# A nanobody against 5-carboxymethyl-2-hydroxymuconate isomerase

The starting design was a 125-residue nanobody (VHH) that laid its three binding loops, CDR1 to CDR3, against a largely helical face of a gammaproteobacterial 5-carboxymethyl-2-hydroxymuconate isomerase. Nothing was measured in a laboratory: every structure and outcome here was computed.

Target sequence: MPHCIIEYSATITESLPVEQLMHAVYKGANQSELFAAADIKVRACAYDEFYLPGAEHVFIHVNLKILSGRDLSQRKVLSDSVSNQLERLGIENAAITVEVTKIEKESYVKKITSVA

Starting design: QVQLVESGGGLVQAGGSLRLACIASGRTISDYDMAWFRQAPGKEREFVAAIGSIFGFTYYGESVKGRFTISRDNAKNTVYLQMNRLKPEDTAVYFCAATTLVLTPDLREGDVDFWGQGTQVTVSS

Predicted complex (target, then binder):
Amino acid sequence: MPHCIIEYSATITESLPVEQLMHAVYKGANQSELFAAADIKVRACAYDEFYLPGAEHVFIHVNLKILSGRDLSQRKVLSDSVSNQLERLGIENAAITVEVTKIEKESYVKKITSVA
Amino acid sequence: QVQLVESGGGLVQAGGSLRLACIASGRTISDYDMAWFRQAPGKEREFVAAIGSIFGFTYYGESVKGRFTISRDNAKNTVYLQMNRLKPEDTAVYFCAATTLVLTPDLREGDVDFWGQGTQVTVSS
Repeated sequence: MPHCIIEYSATITESLPVEQLMHAVYKGANQSELFAAADIKVRACAYDEFYLPGAEHVFIHVNLKILSGRDLSQRKVLSDSVSNQLERLGIENAAITVEVTKIEKESYVKKITSVA
Repeated sequence: QVQLVESGGGLVQAGGSLRLACIASGRTISDYDMAWFRQAPGKEREFVAAIGSIFGFTYYGESVKGRFTISRDNAKNTVYLQMNRLKPEDTAVYFCAATTLVLTPDLREGDVDFWGQGTQVTVSS
């Protein structure tokens, strides 16, 4: 169960497939060792309109939504791991930010459907 | 800790083909991006090919592009390198490699976390 949600400047995909962003985030979440690989969900949404102050020309922001129960140290390891993989992609003049959002475990539901 | 064991090396005449296999144990290869490197005598290890863990991105060294194909079989925990139209300059020890870092086109020896022992490939003219 982590839901990894990527928001990014659309112009990034002129030189980098969106699948690479998702791959980096997946690798970072997996390397934290907090989750089974099969539980990691990743999705991305491009923004055509944005403003960034200073020398930053593009952004990548990741929200890692995880079930409650992890402490601050575990959450920091997770956000560091994801940001490090994104940094490796070598996107120049990029603002990379990662946050961790707790999902209330008691109200969370997951169902998997199948067709026979 | 993943352990990597290569097989399939040997002697082959120029123009021939070989298929290398790298069998992993200890951990699943789905946790890693996987690669092949090679080292000729007296030279540094050279990148050959790499394959990503979830989207199947592949990268090839310029000298092997079009001749070599990397693939993975997660069910068998194995990575393959199909080498076609072999040349004498392909003679080297071929190493399987695993990395926790995301693949980029410039994957280097220093980016690798785990290495196999290597398998010798010799291409005779």

Residues are numbered sequentially along each chain, not by an antibody scheme. In CDR1, D33 formed a salt bridge with target K27 and a hydrogen bond to target H23. In CDR2, I54, F55 and F57 covered the target from P17 to Y26. CDR3 reached target Q85, R88 and L89, making backbone hydrogen bonds through T100 and V102 and a salt bridge through D111.

Each step mutated the best design so far, called the reference, and was compared with it.

## The middle of CDR3

The first step was L101D, at a leucine that rested against target R88. Introducing it greatly decreased the predicted affinity, and the starting design remained the reference. The variant could not be placed on the target with confidence. An aspartate might seem a natural partner for arginine, but the leucine probably supplied nonpolar cover that a short, charged side chain could not.

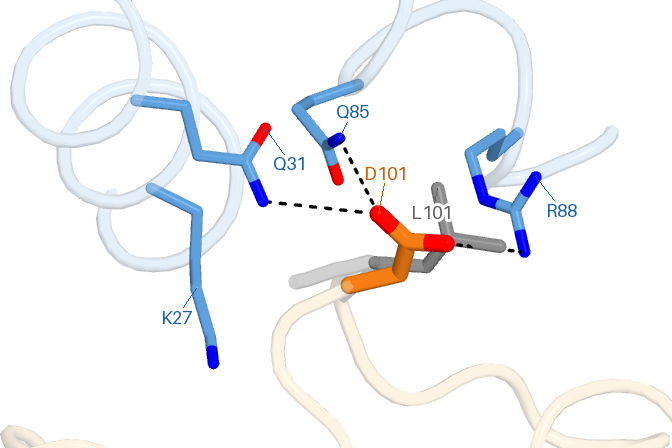
L101D near target K27, Q31, Q85 and R88, with the old side chain in gray, the new one in orange and target residues in blue. In every panel, a dashed line is a polar contact in that particular model; the text counts only contacts that most of the models share.

Next came L103I, at a residue whose backbone made a hydrogen bond to target Q20. In the modelled complex this mutation enhanced affinity, and the variant became the reference. Isoleucine kept the same bond and added no contact, so the interface did not explain the gain. Its branching close to the backbone may have steadied the loop.

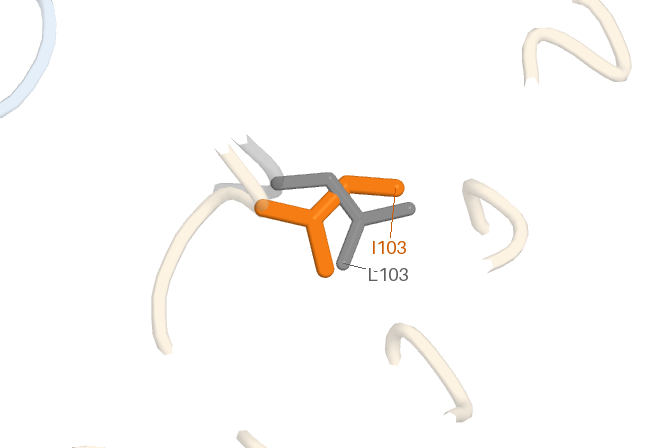
L103I, with no target residue close enough to be drawn.

I103F then replaced that isoleucine, which likewise met target Q20 through its backbone. The prediction was severely impaired binding, so I103 stayed. No reliable pose emerged. Since neither aliphatic side chain had packed against the target, the larger ring may have disturbed the loop's own shape.

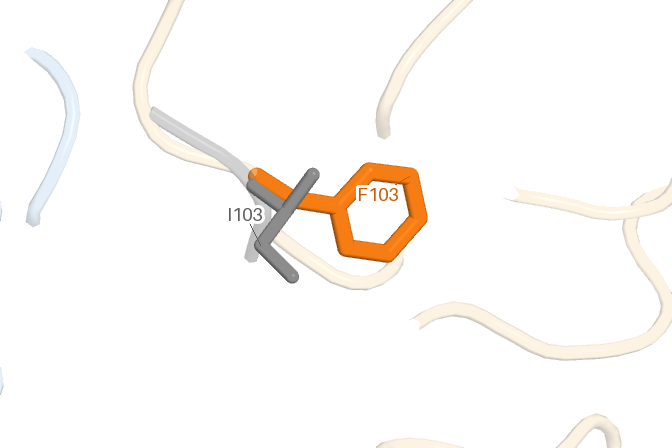
I103F, with no target residue near enough to appear.

## CDR1 and CDR2 along the H23 helix

D31Q changed an aspartate that, in the reference, only grazed target K27, N30 and A37. The variant was predicted to bind about as tightly as the reference and was not kept. Glutamine packed against target A37, but this contact at the edge of the site apparently counted for little.

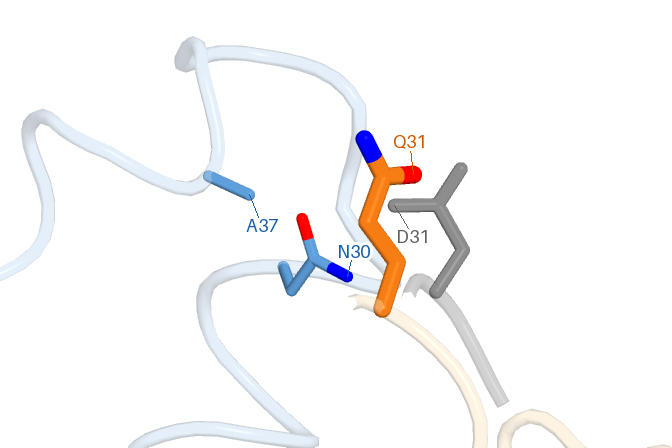
D31Q beside target N30 and A37.

The following step paired D33N with S53Y. D33 held the salt bridge to target K27 and the hydrogen bond to target H23, while S53 lay loosely beside target H23, Y26 and K27. Introducing the pair sharply lowered the predicted affinity, and both were discarded. The binder's placement became uncertain. Asparagine removed the charge that complemented the lysine, and tyrosine may have crowded the helix, but their effects could not be separated.

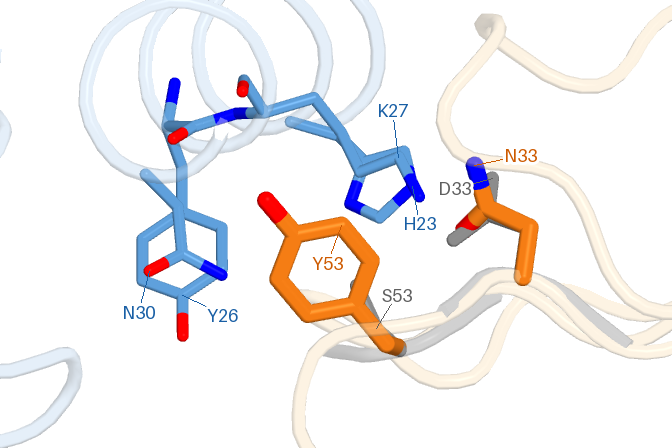
D33N and S53Y, laid onto the earlier design's pose, with target H23, Y26, K27 and N30.

S53N was then combined with F55I. The serine had only slight contact with the helix, whereas F55 lay across target E19, M22 and H23. In the computed complex the pair strongly reduced affinity, leaving the reference unchanged. Again there was no dependable pose. Isoleucine may have been unable to cover the surface spanned by the flat ring, although the asparagine could also have contributed.

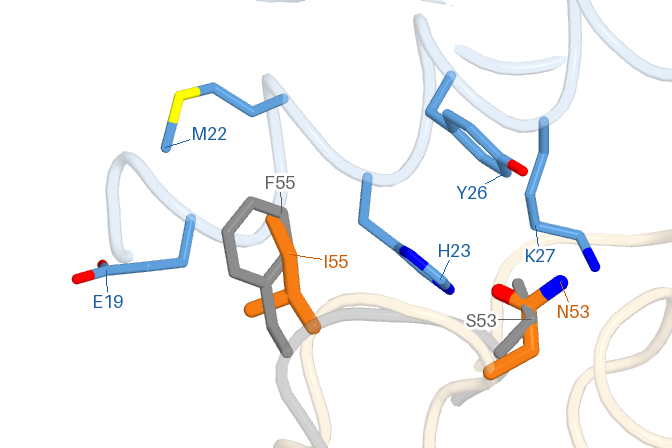
F55I and S53N with target E19, M22, H23, Y26 and K27.

G52A and I54T came together. G52 scarcely reached target H23, and I54 packed against target H23 and Y26. The prediction was improved binding, and this variant became the reference. A52 now packed on the histidine, while T54 kept both of isoleucine's contacts and added a hydrogen bond to it. Binder V102 lost its own contact with that residue. A methyl group filling a gap and a hydroxyl meeting the imidazole ring both plausibly helped, though neither was tested alone.

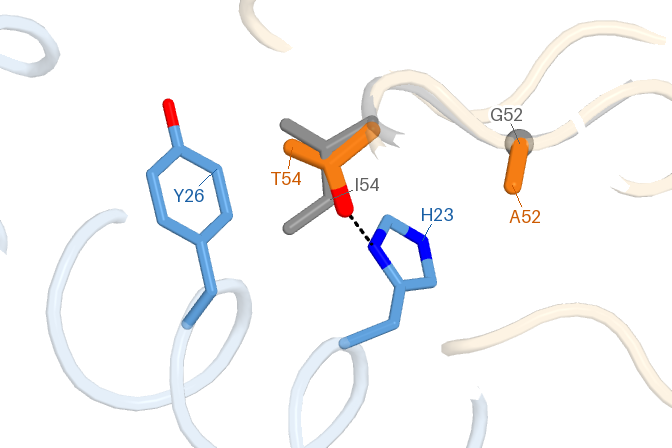
I54T and G52A against target H23 and Y26.

Y32F removed the hydroxyl from a tyrosine that just brushed target K27. This variant was expected to bind much like the reference, and Y32 was retained. Phenylalanine touched the lysine just as lightly, suggesting that the hydroxyl did little for recognition.

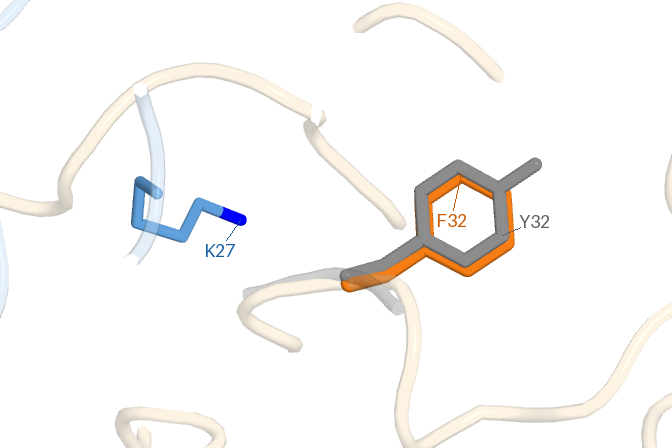
Y32F next to target K27.

F55L altered the phenylalanine covering target E19, M22 and H23. Introducing it decreased the predicted affinity, so F55 stayed. Leucine still packed on target E19 and M22 but no longer on H23. Hydrophobicity alone was apparently insufficient, and the reach and flat face of the ring probably mattered too.

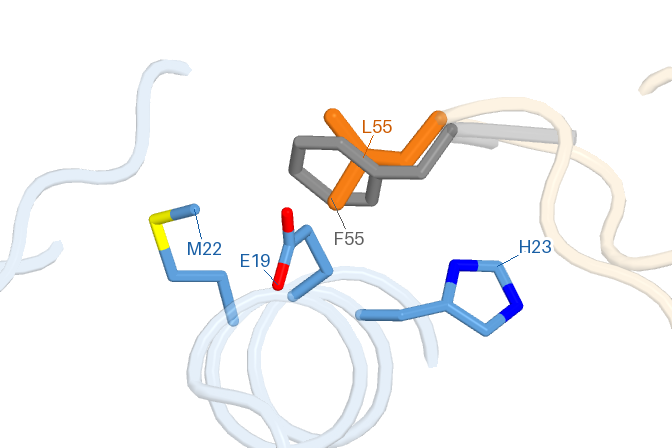
F55L with target E19, M22 and H23.

## The surfaces around Q20, M22 and R88

Y59H was paired with T104I. Y59 made a hydrogen bond to target Q20, and T104 lay at the fringe of target Q20 and R88. For the modelled complex the pair was affinity-enhancing, and both mutations entered the reference. H59 gave up the hydrogen bond and hardly met the glutamine, while I104 packed against the arginine. Added nonpolar cover for R88 was a plausible source of the gain, but the step did not isolate it. The tyrosine's bond was at least dispensable in this combination.

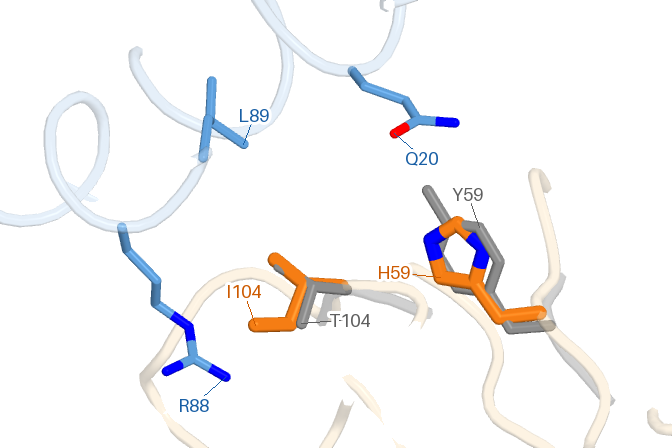
T104I and Y59H with target Q20, R88 and L89.

The next step joined F55Y, at the ring over target E19, M22 and H23, with D111E, at an aspartate that both packed on target R88 and formed a salt bridge with it. Computed binding was impaired, and neither mutation was kept. Y55 retained the ring's contacts, while E111 kept the salt bridge but lost the packing. The longer acid may have fitted less snugly, or the tyrosine hydroxyl may have been poorly accommodated.

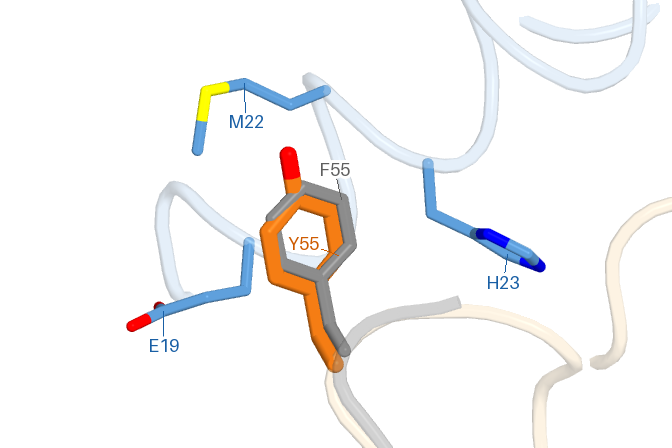
F55Y over target E19, M22 and H23.

D31L was tried with F55V. D31 now only skimmed target K27 and N30, and F55 occupied its usual patch on the helix. The variant was predicted to bind far more loosely, and the reference stood. L31 made backbone hydrogen bonds to target K27 and Q31, and binder R27 gained a salt bridge to target E33, but V55 had no stable contact with the target. The new polar contacts probably could not make up for the uncovered patch, although the leucine may have carried a cost of its own.

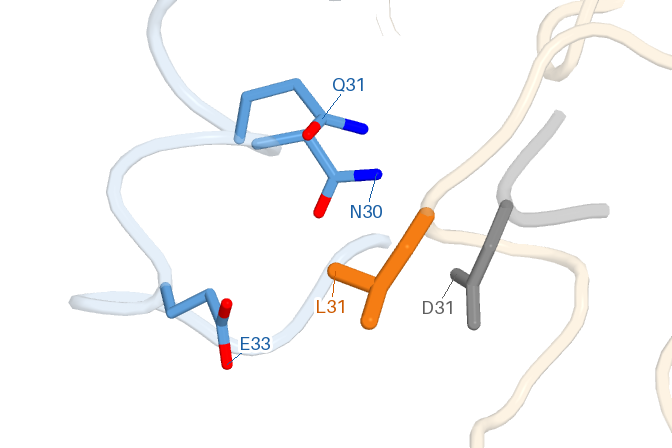
D31L near target N30, Q31 and E33.

## Side chains facing H23, K27 and Q31

A52I was combined with T100D. A52 sat against target H23, while T100 packed on target Q31 and made a backbone hydrogen bond to target Q85. Introducing them caused a large fall in predicted affinity, and both were dropped. The variant had no trustworthy pose. Isoleucine may have overfilled a space suited to a methyl group, and aspartate may have put a charge where threonine had packed. Either could have accounted for the loss.

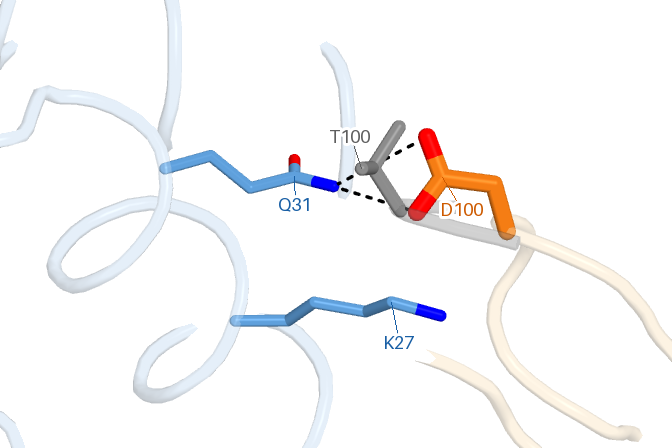
T100D with target K27 and Q31.

F55H put a smaller, polar ring in place of the one spanning target E19, M22 and H23. In the modelled complex it reduced affinity, and phenylalanine was retained. Histidine packed only on target E19. Taken with the leucine result, this suggested that the position needed both size and a nonpolar face, since aromatic character alone did not preserve the contacts.

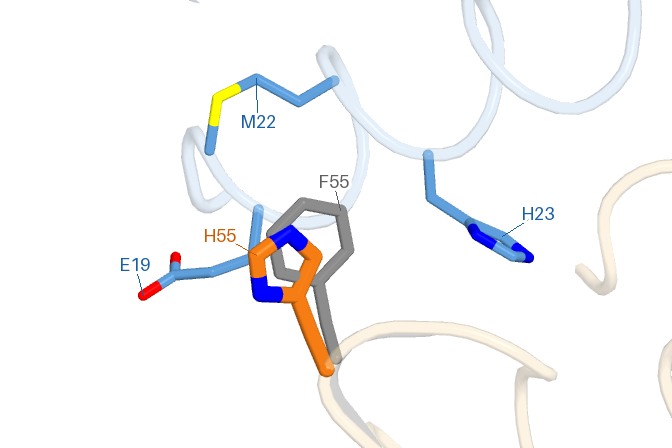
F55H beside target E19, M22 and H23.

Y32E was paired with S53N. The tyrosine lightly touched target K27, and the serine lightly touched target H23, Y26 and K27. The prediction was weaker binding, so the reference was unchanged. Yet E32 formed a salt bridge with the lysine and N53 a hydrogen bond to the histidine, so the contacts did not explain the decline. Both target residues already had polar partners, and the new bonds may not have repaid the cost of shedding water or losing the ring at position 32.

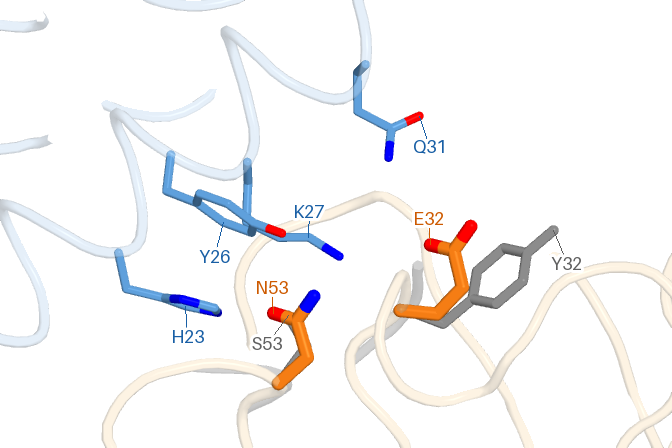
S53N and Y32E with target H23, Y26, K27 and Q31.

## The whole interface

The best design carried G52A, I54T, Y59H, L103I and T104I. It was predicted to bind far better than the starting design, with a confidently modelled interface.

Final design: QVQLVESGGGLVQAGGSLRLACIASGRTISDYDMAWFRQAPGKEREFVAAIASTFGFTHYGESVKGRFTISRDNAKNTVYLQMNRLKPEDTAVYFCAATTLVIIPDLREGDVDFWGQGTQVTVSS

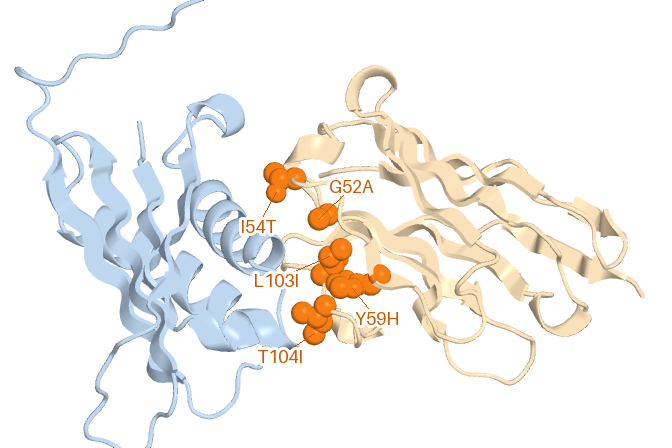
The final complex, with the target in pale blue, the binder in pale orange and the side chains that differ from the start as orange spheres.

The predictions favored a close fit around target H23 and K27: an acid at binder position 33, small residues at 52 and 53, and threonine at 54, although these preferences came from paired mutations. The best-supported choice was phenylalanine at 55, covering target E19, M22 and H23, where leucine and histidine each fell short. Binder F57, never varied, packed alongside it.

Around target R88, the predictions favored nonpolar side chains at binder positions 101 and 104, with aspartate at 111 supplying the opposite charge. T99, T100 and V102 anchored CDR3 through backbone hydrogen bonds, and isoleucine was preferred at 103. Conservative mutations at 31 and 32 made little difference.

The computed results argued against an acid at 101, an aromatic ring at 103 and a smaller side chain at 55. Less firmly, they discouraged bulk at 52 or 53, a charge at 100, and extra polar bonds to target residues that already had partners.